Side-chain replacements in a minibinder against a Rap1a immunity protein domain-containing protein

Target sequence: MITIKALSLNVFVLALANCPHLSLADGFTSADVLEWAEDSQDSFFQTSVTMIGVVATQTGAHGHIAACIDDWYWEGNTANPEHNDTIRAAMQRFPDLYPQAIVLAVVEKQCGKFSGS

Starting binder sequence: MEIYPISEVILRLQAEIDKLYPEDPKGSVDFDWIDNKLIVTFTTKKGVKILIFNIIPIDDEHLALEQL

Co-folded model of the target and the binder:
């Protein structure tokens, strides 16, 4: 069981009826995450990476991605700060992109894609 | 229930979780997976919110997703 505590956040995400378009322009962006305190950014990265790992673990053919996340992202029970820095740097380079898409891209670059190559 | 690539399911799940953060910035998130259900428990200053998703593997690259 993975428990993650979220830090203070005053950013409102405008939820649209058609949630499939959250990676599109407008609304919540990586620039918004970067405005948070660094501890809040790190908690966000950890929640996103953890959820990817849970999906990979439970959905069959992608257990190798979950194992790679455990090996790569975690130092014991603590997220490796070097990899949070990698995610943050990616958001700094692409501030207009959806932050969860950036986290997923970083994980897939390191650990393999859920989609076919 | 709709079928999506796994990466799209991940993004859709995260989008629903993100809606909870603006209400309580000091909330915490717990994940539990039982059978084909993902249970997300978000503990906020206003109480506890629970999101439940039905997630069914279709093939190596696709999941069926439904929020309950």
């Amino acid at each position: 069981m993975i428990t993650i505590k979220a830090l203070s956040l005053n950013v409102f995400v405008l939820a649209l009826a058609n949630c499939p378009h959250l990676s599109l322009a407008d609304g919540f962006t990586s620039a918004d995450v970067l405005e948070w305190a660094e501890d809040s950014q790190d908690s966000f990265f950890q929640t996103s990476v953890t959820m990817i790992g849970v999906v990979a673990t439970q959905t069959g053919a992608h257990g190798h991605i979950a194992a790679c996340i455990d090996d790569w992202y975690w130092e014991g029970n603590t997220a490796n700060p070097e990899h949070n820095d990698t995610i943050r740097a990616a958001m700094q380079r692409f501030p207009d992109l959806y932050p969860q898409a950036i986290v997923l891209a970083v994980v897939e670059k390191q650990c393999g894609k859920f989609s076919g190559s | 229930m709709e079928i999506y690539p796994i990466s799209e399911v991940i993004l859709r799940l995260q989008a629903e979780i993100d809606k909870l953060y603006p209400e309580d910035p000091k909330g915490s998130v717990d994940f539990d997976w039982i059978d084909n259900k993902l249970i997300v428990t978000f503990t906020t200053k206003k109480g506890v919110k629970i999101l439940i998703f039905n997630i069914i593997p279709i093939d190596d690259e696709h999941l069926a997703l439904e929020q309950l």

All structures and binding outcomes here are computed predictions, and none comes from a measurement.

Mutant 1. What does A15D, in the binder's first helix, do to the starting design? Result: Predicted binding is essentially unchanged. Ala15 only grazes the target's Tyr98, whereas Asp15 hydrogen-bonds to it. The new bond brings no evident benefit, and the starting design remains the current lead.

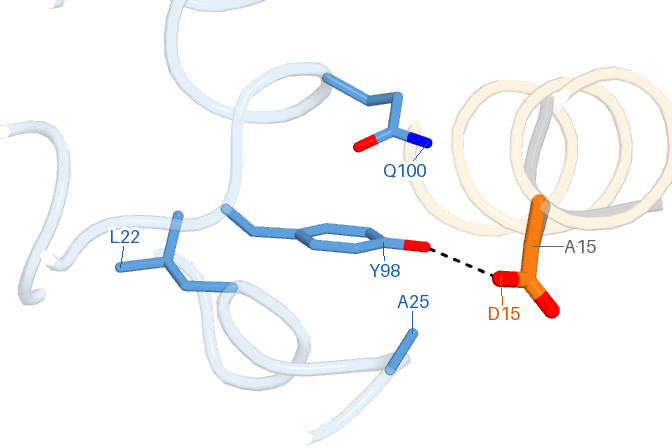
A15D beside target Leu22, Ala25, Tyr98 and Gln100, with the old side chain gray, the new one orange and target residues blue. The close-ups each come from a single predicted structure, whose polar contacts are dashed; the discussion ignores those that don't recur across predictions.

Mutant 2. How does I10Y, in the same helix, fare? Result: The mutant is a far poorer predicted binder. Ile10 nestles among the target's hydrophobic Met51, Ile52, Val55, Leu104 and Phe114. With tyrosine, the binder cannot be placed reliably, perhaps because this patch cannot accommodate a larger ring with a polar tip.

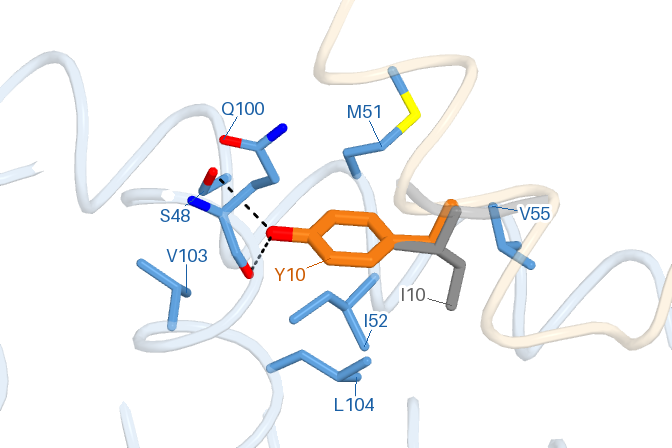
I10Y among target Met51, Ile52, Val55 and Leu104.

Mutant 3. What if helix position 15 takes serine, as A15S? Result: It scores about level with the current lead. Like alanine, the small serine only brushes the target's Tyr98.

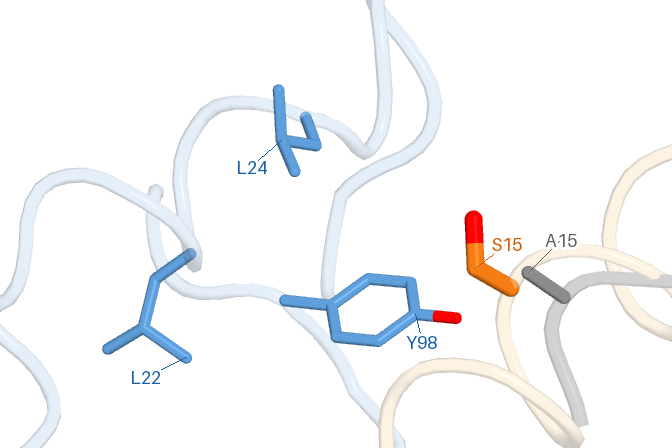
A15S with target Leu22, Leu24 and Tyr98.

Mutant 4. Does lengthening an acidic loop residue, with D60E, matter? Result: The modelled interface holds steady. Both residues rest against the target's Ala61 and hydrogen-bond to its His62 through their backbone, a contact that needs no particular side-chain length.

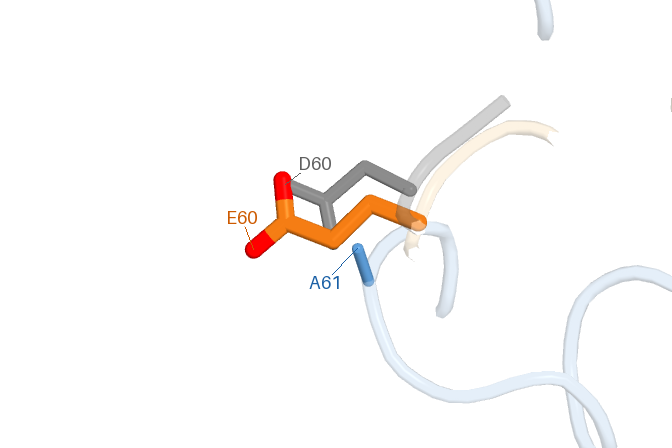
D60E next to target Ala61.

Mutant 5. What follows from S28M, in the binder's second strand? Result: Predicted binding stays about the same. Neither serine nor methionine keeps a consistent contact with the target, although binder Pro22 now meets target Phe28.

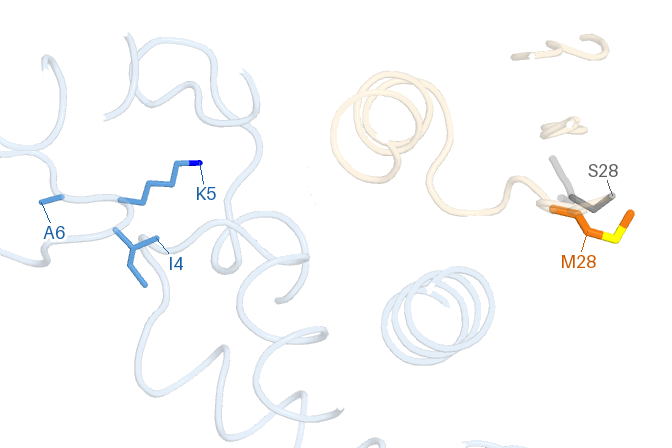
S28M with target Ile4, Lys5 and Ala6.

Mutant 6. And L65F, in the fifth strand? Result: By the model, the mutant is about as likely to bind as the current lead. Leu65 has no lasting contact with the target, and the aromatic ring finds none either.

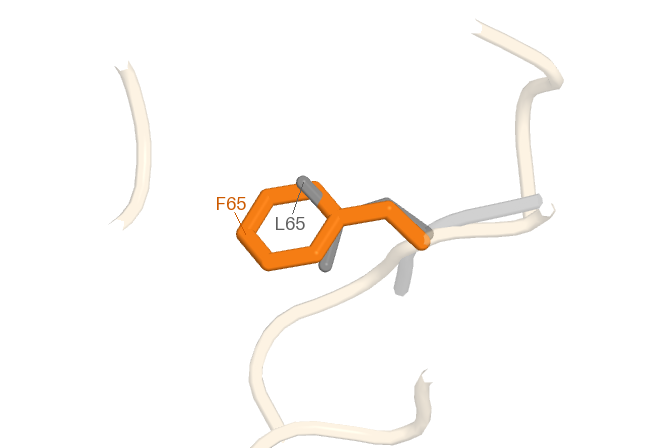
L65F, with no target residue near enough to be drawn.

Mutant 7. What happens when R12L removes a charge from the first helix? Result: There is no real change in predicted binding. Arg12 leans on the target's Pro20, while Leu12 just skims its His21. Elsewhere, binder Gln14 gains a hydrogen bond to the backbone of target Ser48, with no net advantage.

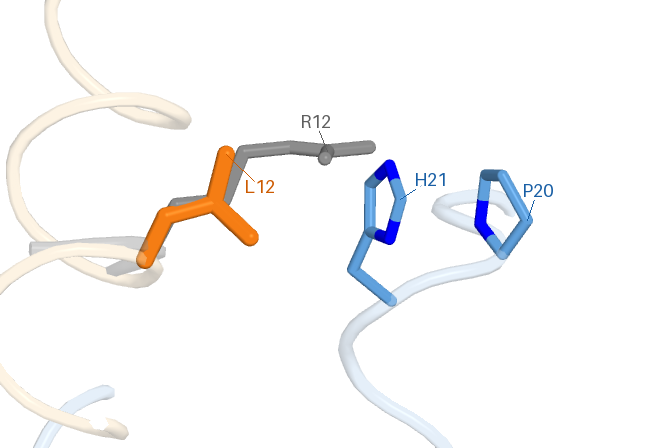
R12L beside target Pro20 and His21.

Mutant 8. How does the fifth strand take L63F? Result: The mutant scores on a par with the current lead, still the starting design. Either side chain lies against the target's Thr59. The binder shifts and adds contacts, including its Ile6 against target Val55, to little overall effect.

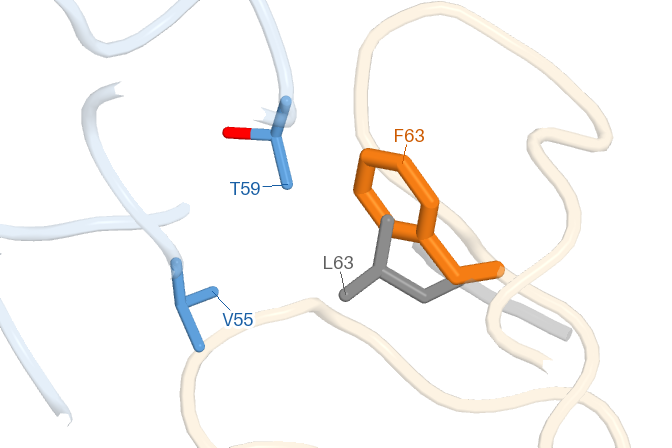
L63F near target Val55 and Thr59.

Mutant 9. What does the loop replacement E61F do? Result: Predicted binding is sharply reduced. Glu61 hydrogen-bonds to the backbone of target Gly116, but the mutant yields no trustworthy binding arrangement. A bulky hydrophobic ring may suit this spot poorly, though the contacts cannot establish the cause.

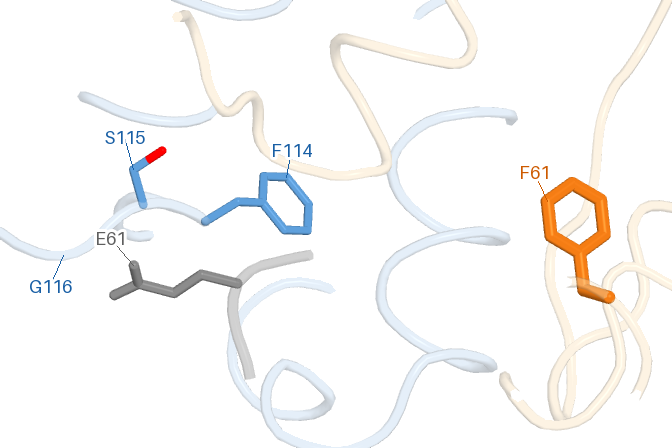
E61F laid onto the earlier design's pose, with target Phe114, Ser115 and Gly116.

Mutant 10. What comes of D18L, in the first helix? Result: The modelled interface improves, and this mutant becomes the current lead. Asp18 touches the target's Phe28 and hydrogen-bonds to its Gln100; Leu18 instead settles against target Trp36, Phe44 and Pro99. These largely nonpolar surroundings probably suit leucine better than a carboxylate. The binder also shifts, its Gln14 hydrogen-bonding to the backbone of target Ser48 and its Tyr21 to target Ser43.

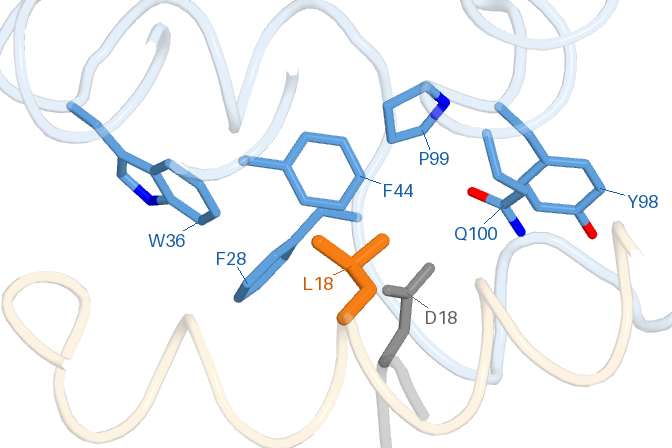
D18L among target Phe28, Trp36, Phe44, Pro99 and Gln100.

Mutant 11. How does F31R, in the second strand, compare? Result: It scores below the current lead. Phe31 covers the target's Thr47, Thr50 and Met51, and arginine gives up Thr47. Binder Gln14 also loses touch with target Met51, and binder Leu18 with target Pro99. A flexible, charged chain seems to cover this surface less well than a flat ring.

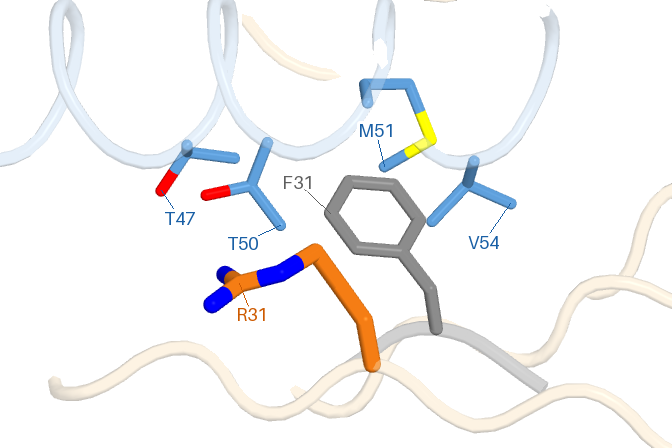
F31R with target Thr47, Thr50, Met51 and Val54.

Mutant 12. What about P22R, late in the first helix? Result: This is a better predicted binder, and the replacement is carried forward with D18L. Arg22 keeps proline's contact with target Phe28 and adds a salt bridge to target Asp26, a plausible source of the gain. Binder Ile17 and Tyr21 also come to rest against target Thr47, with Ile17 reaching target Met51 too.

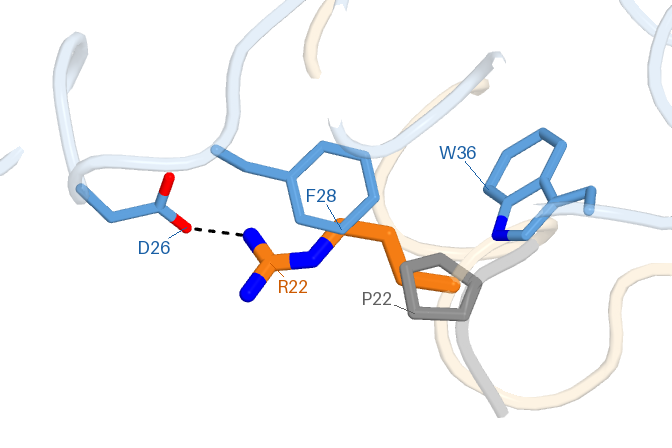
P22R beside target Asp26, Phe28 and Trp36.

Mutant 13. What does a larger side chain at helix position 18, L18W, bring? Result: The modelled interface deteriorates, so leucine stays. Tryptophan retains the target's Phe28, Phe44 and Pro99 as partners but trades Trp36 for Gln100, and binder Arg22 loses its salt bridge. The extra bulk may disturb the fit at this end of the helix.

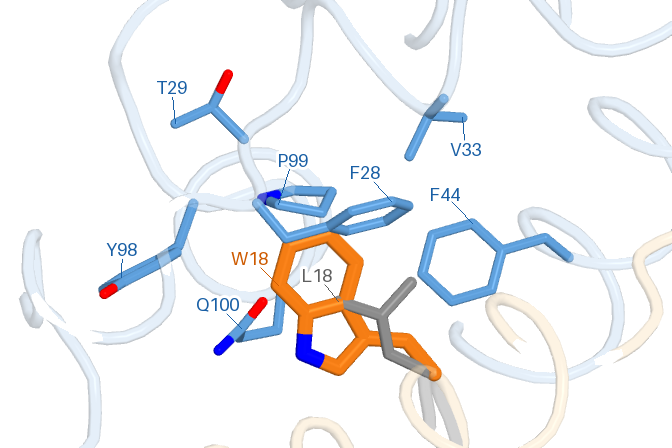
L18W among target Phe28, Phe44, Pro99 and Gln100.

Mutant 14. Does A15H, in the same helix, make a difference? Result: Predicted binding is much as before. In the current lead, Ala15 lightly touches target Gln100. Histidine lies against target Leu24 and hydrogen-bonds to its backbone, but again an added bond here earns nothing, and alanine is kept.

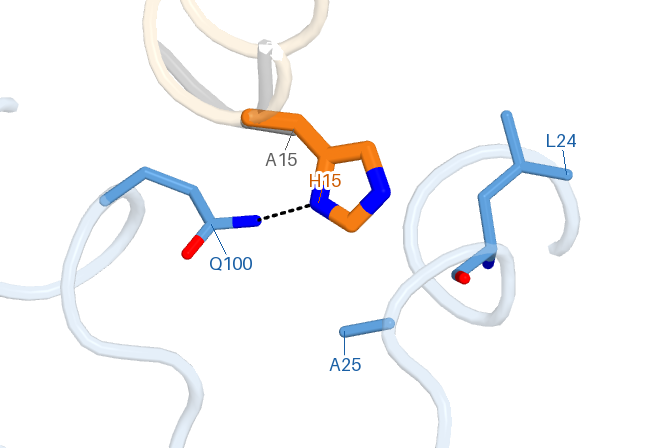
A15H with target Leu24, Ala25 and Gln100.

Mutant 15. What if Q14N shortens an amide side chain in that helix? Result: The mutant scores above the current lead and takes its place. Gln14 sits against the target's Met51 and Gln100. Asn14 keeps Met51, contacts target Ser48 and hydrogen-bonds to its backbone, while binder Leu38 also reaches Met51. Glutamine makes that bond in some earlier mutants, so the shorter amide may simply fit it more comfortably.

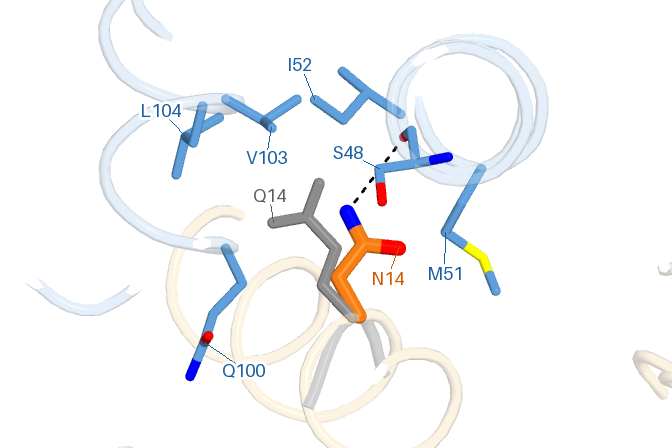
Q14N near target Ser48, Met51, Ile52 and Gln100.

Mutant 16. How does the binder's loop respond to E61H? Result: The modelled interface is about as good, and the current lead stands. Glu61 hydrogen-bonds to the backbone of target Gly116 and Ser117, whereas histidine merely grazes target His62. Those bonds appear dispensable, so their loss alone is unlikely to explain E61F.

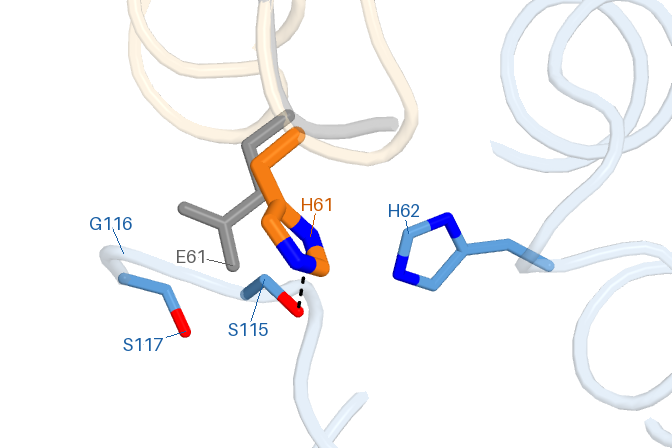
E61H with target His62, Ser115, Gly116 and Ser117.

Mutant 17. What does an aromatic ring at helix position 14, N14Y, do? Result: By the model, the mutant is far less likely to bind. Tyrosine preserves asparagine's contacts and adds the target's Ile52 and Gln100. However, binder Leu11 parts from target Ala101, and binder Ile17 from target Phe44 and Met51, suggesting that the ring fits at its neighbours' expense.

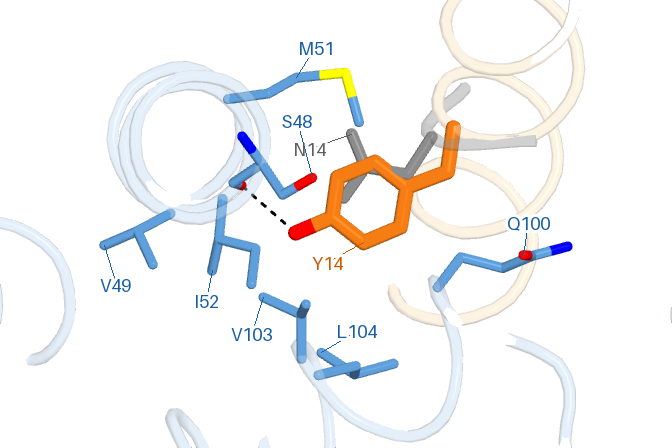
N14Y among target Ser48, Met51, Ile52 and Gln100.

The best design overall carries D18L, P22R and Q14N. It is a far better predicted binder than the start, and its interface is modelled with confidence.

Final binder sequence: MEIYPISEVILRLNAEILKLYREDPKGSVDFDWIDNKLIVTFTTKKGVKILIFNIIPIDDEHLALEQL

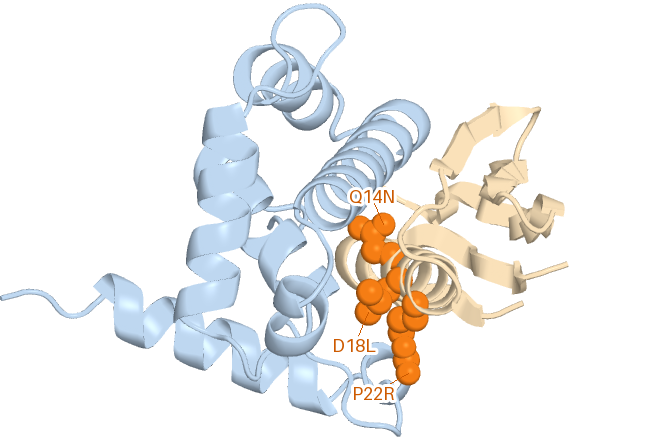
The whole final complex, with the target pale blue, the binder pale orange and side chains that differ from the start as orange spheres.

What does this target want from a binder? The predictions favor a helix with an aliphatic face: Ile10 against target Ile52, Val55, Leu104 and Phe114, and Leu18 against target Phe28, Trp36, Phe44 and Pro99, supported by binder Ile6, Leu11, Leu13 and Ile17. They also favor well-placed polar groups: a short amide at 14 for the backbone of target Ser48, and a positive side chain at 22 for target Asp26. Binder Tyr21 hydrogen-bonds to target Ser43 and Thr47, and in the second strand the aromatic Phe31 and Trp33 cover the target helix from Thr47 to Gln58.

The predictions argue against tyrosine at binder positions 10 and 14, aspartate or tryptophan at 18, arginine at 31 and phenylalanine at 61. The replacements tried at 12, 15, 28, 60, 63 and 65 matter little. In these models, a side chain of suitable size and chemistry counts for more than simply adding contacts.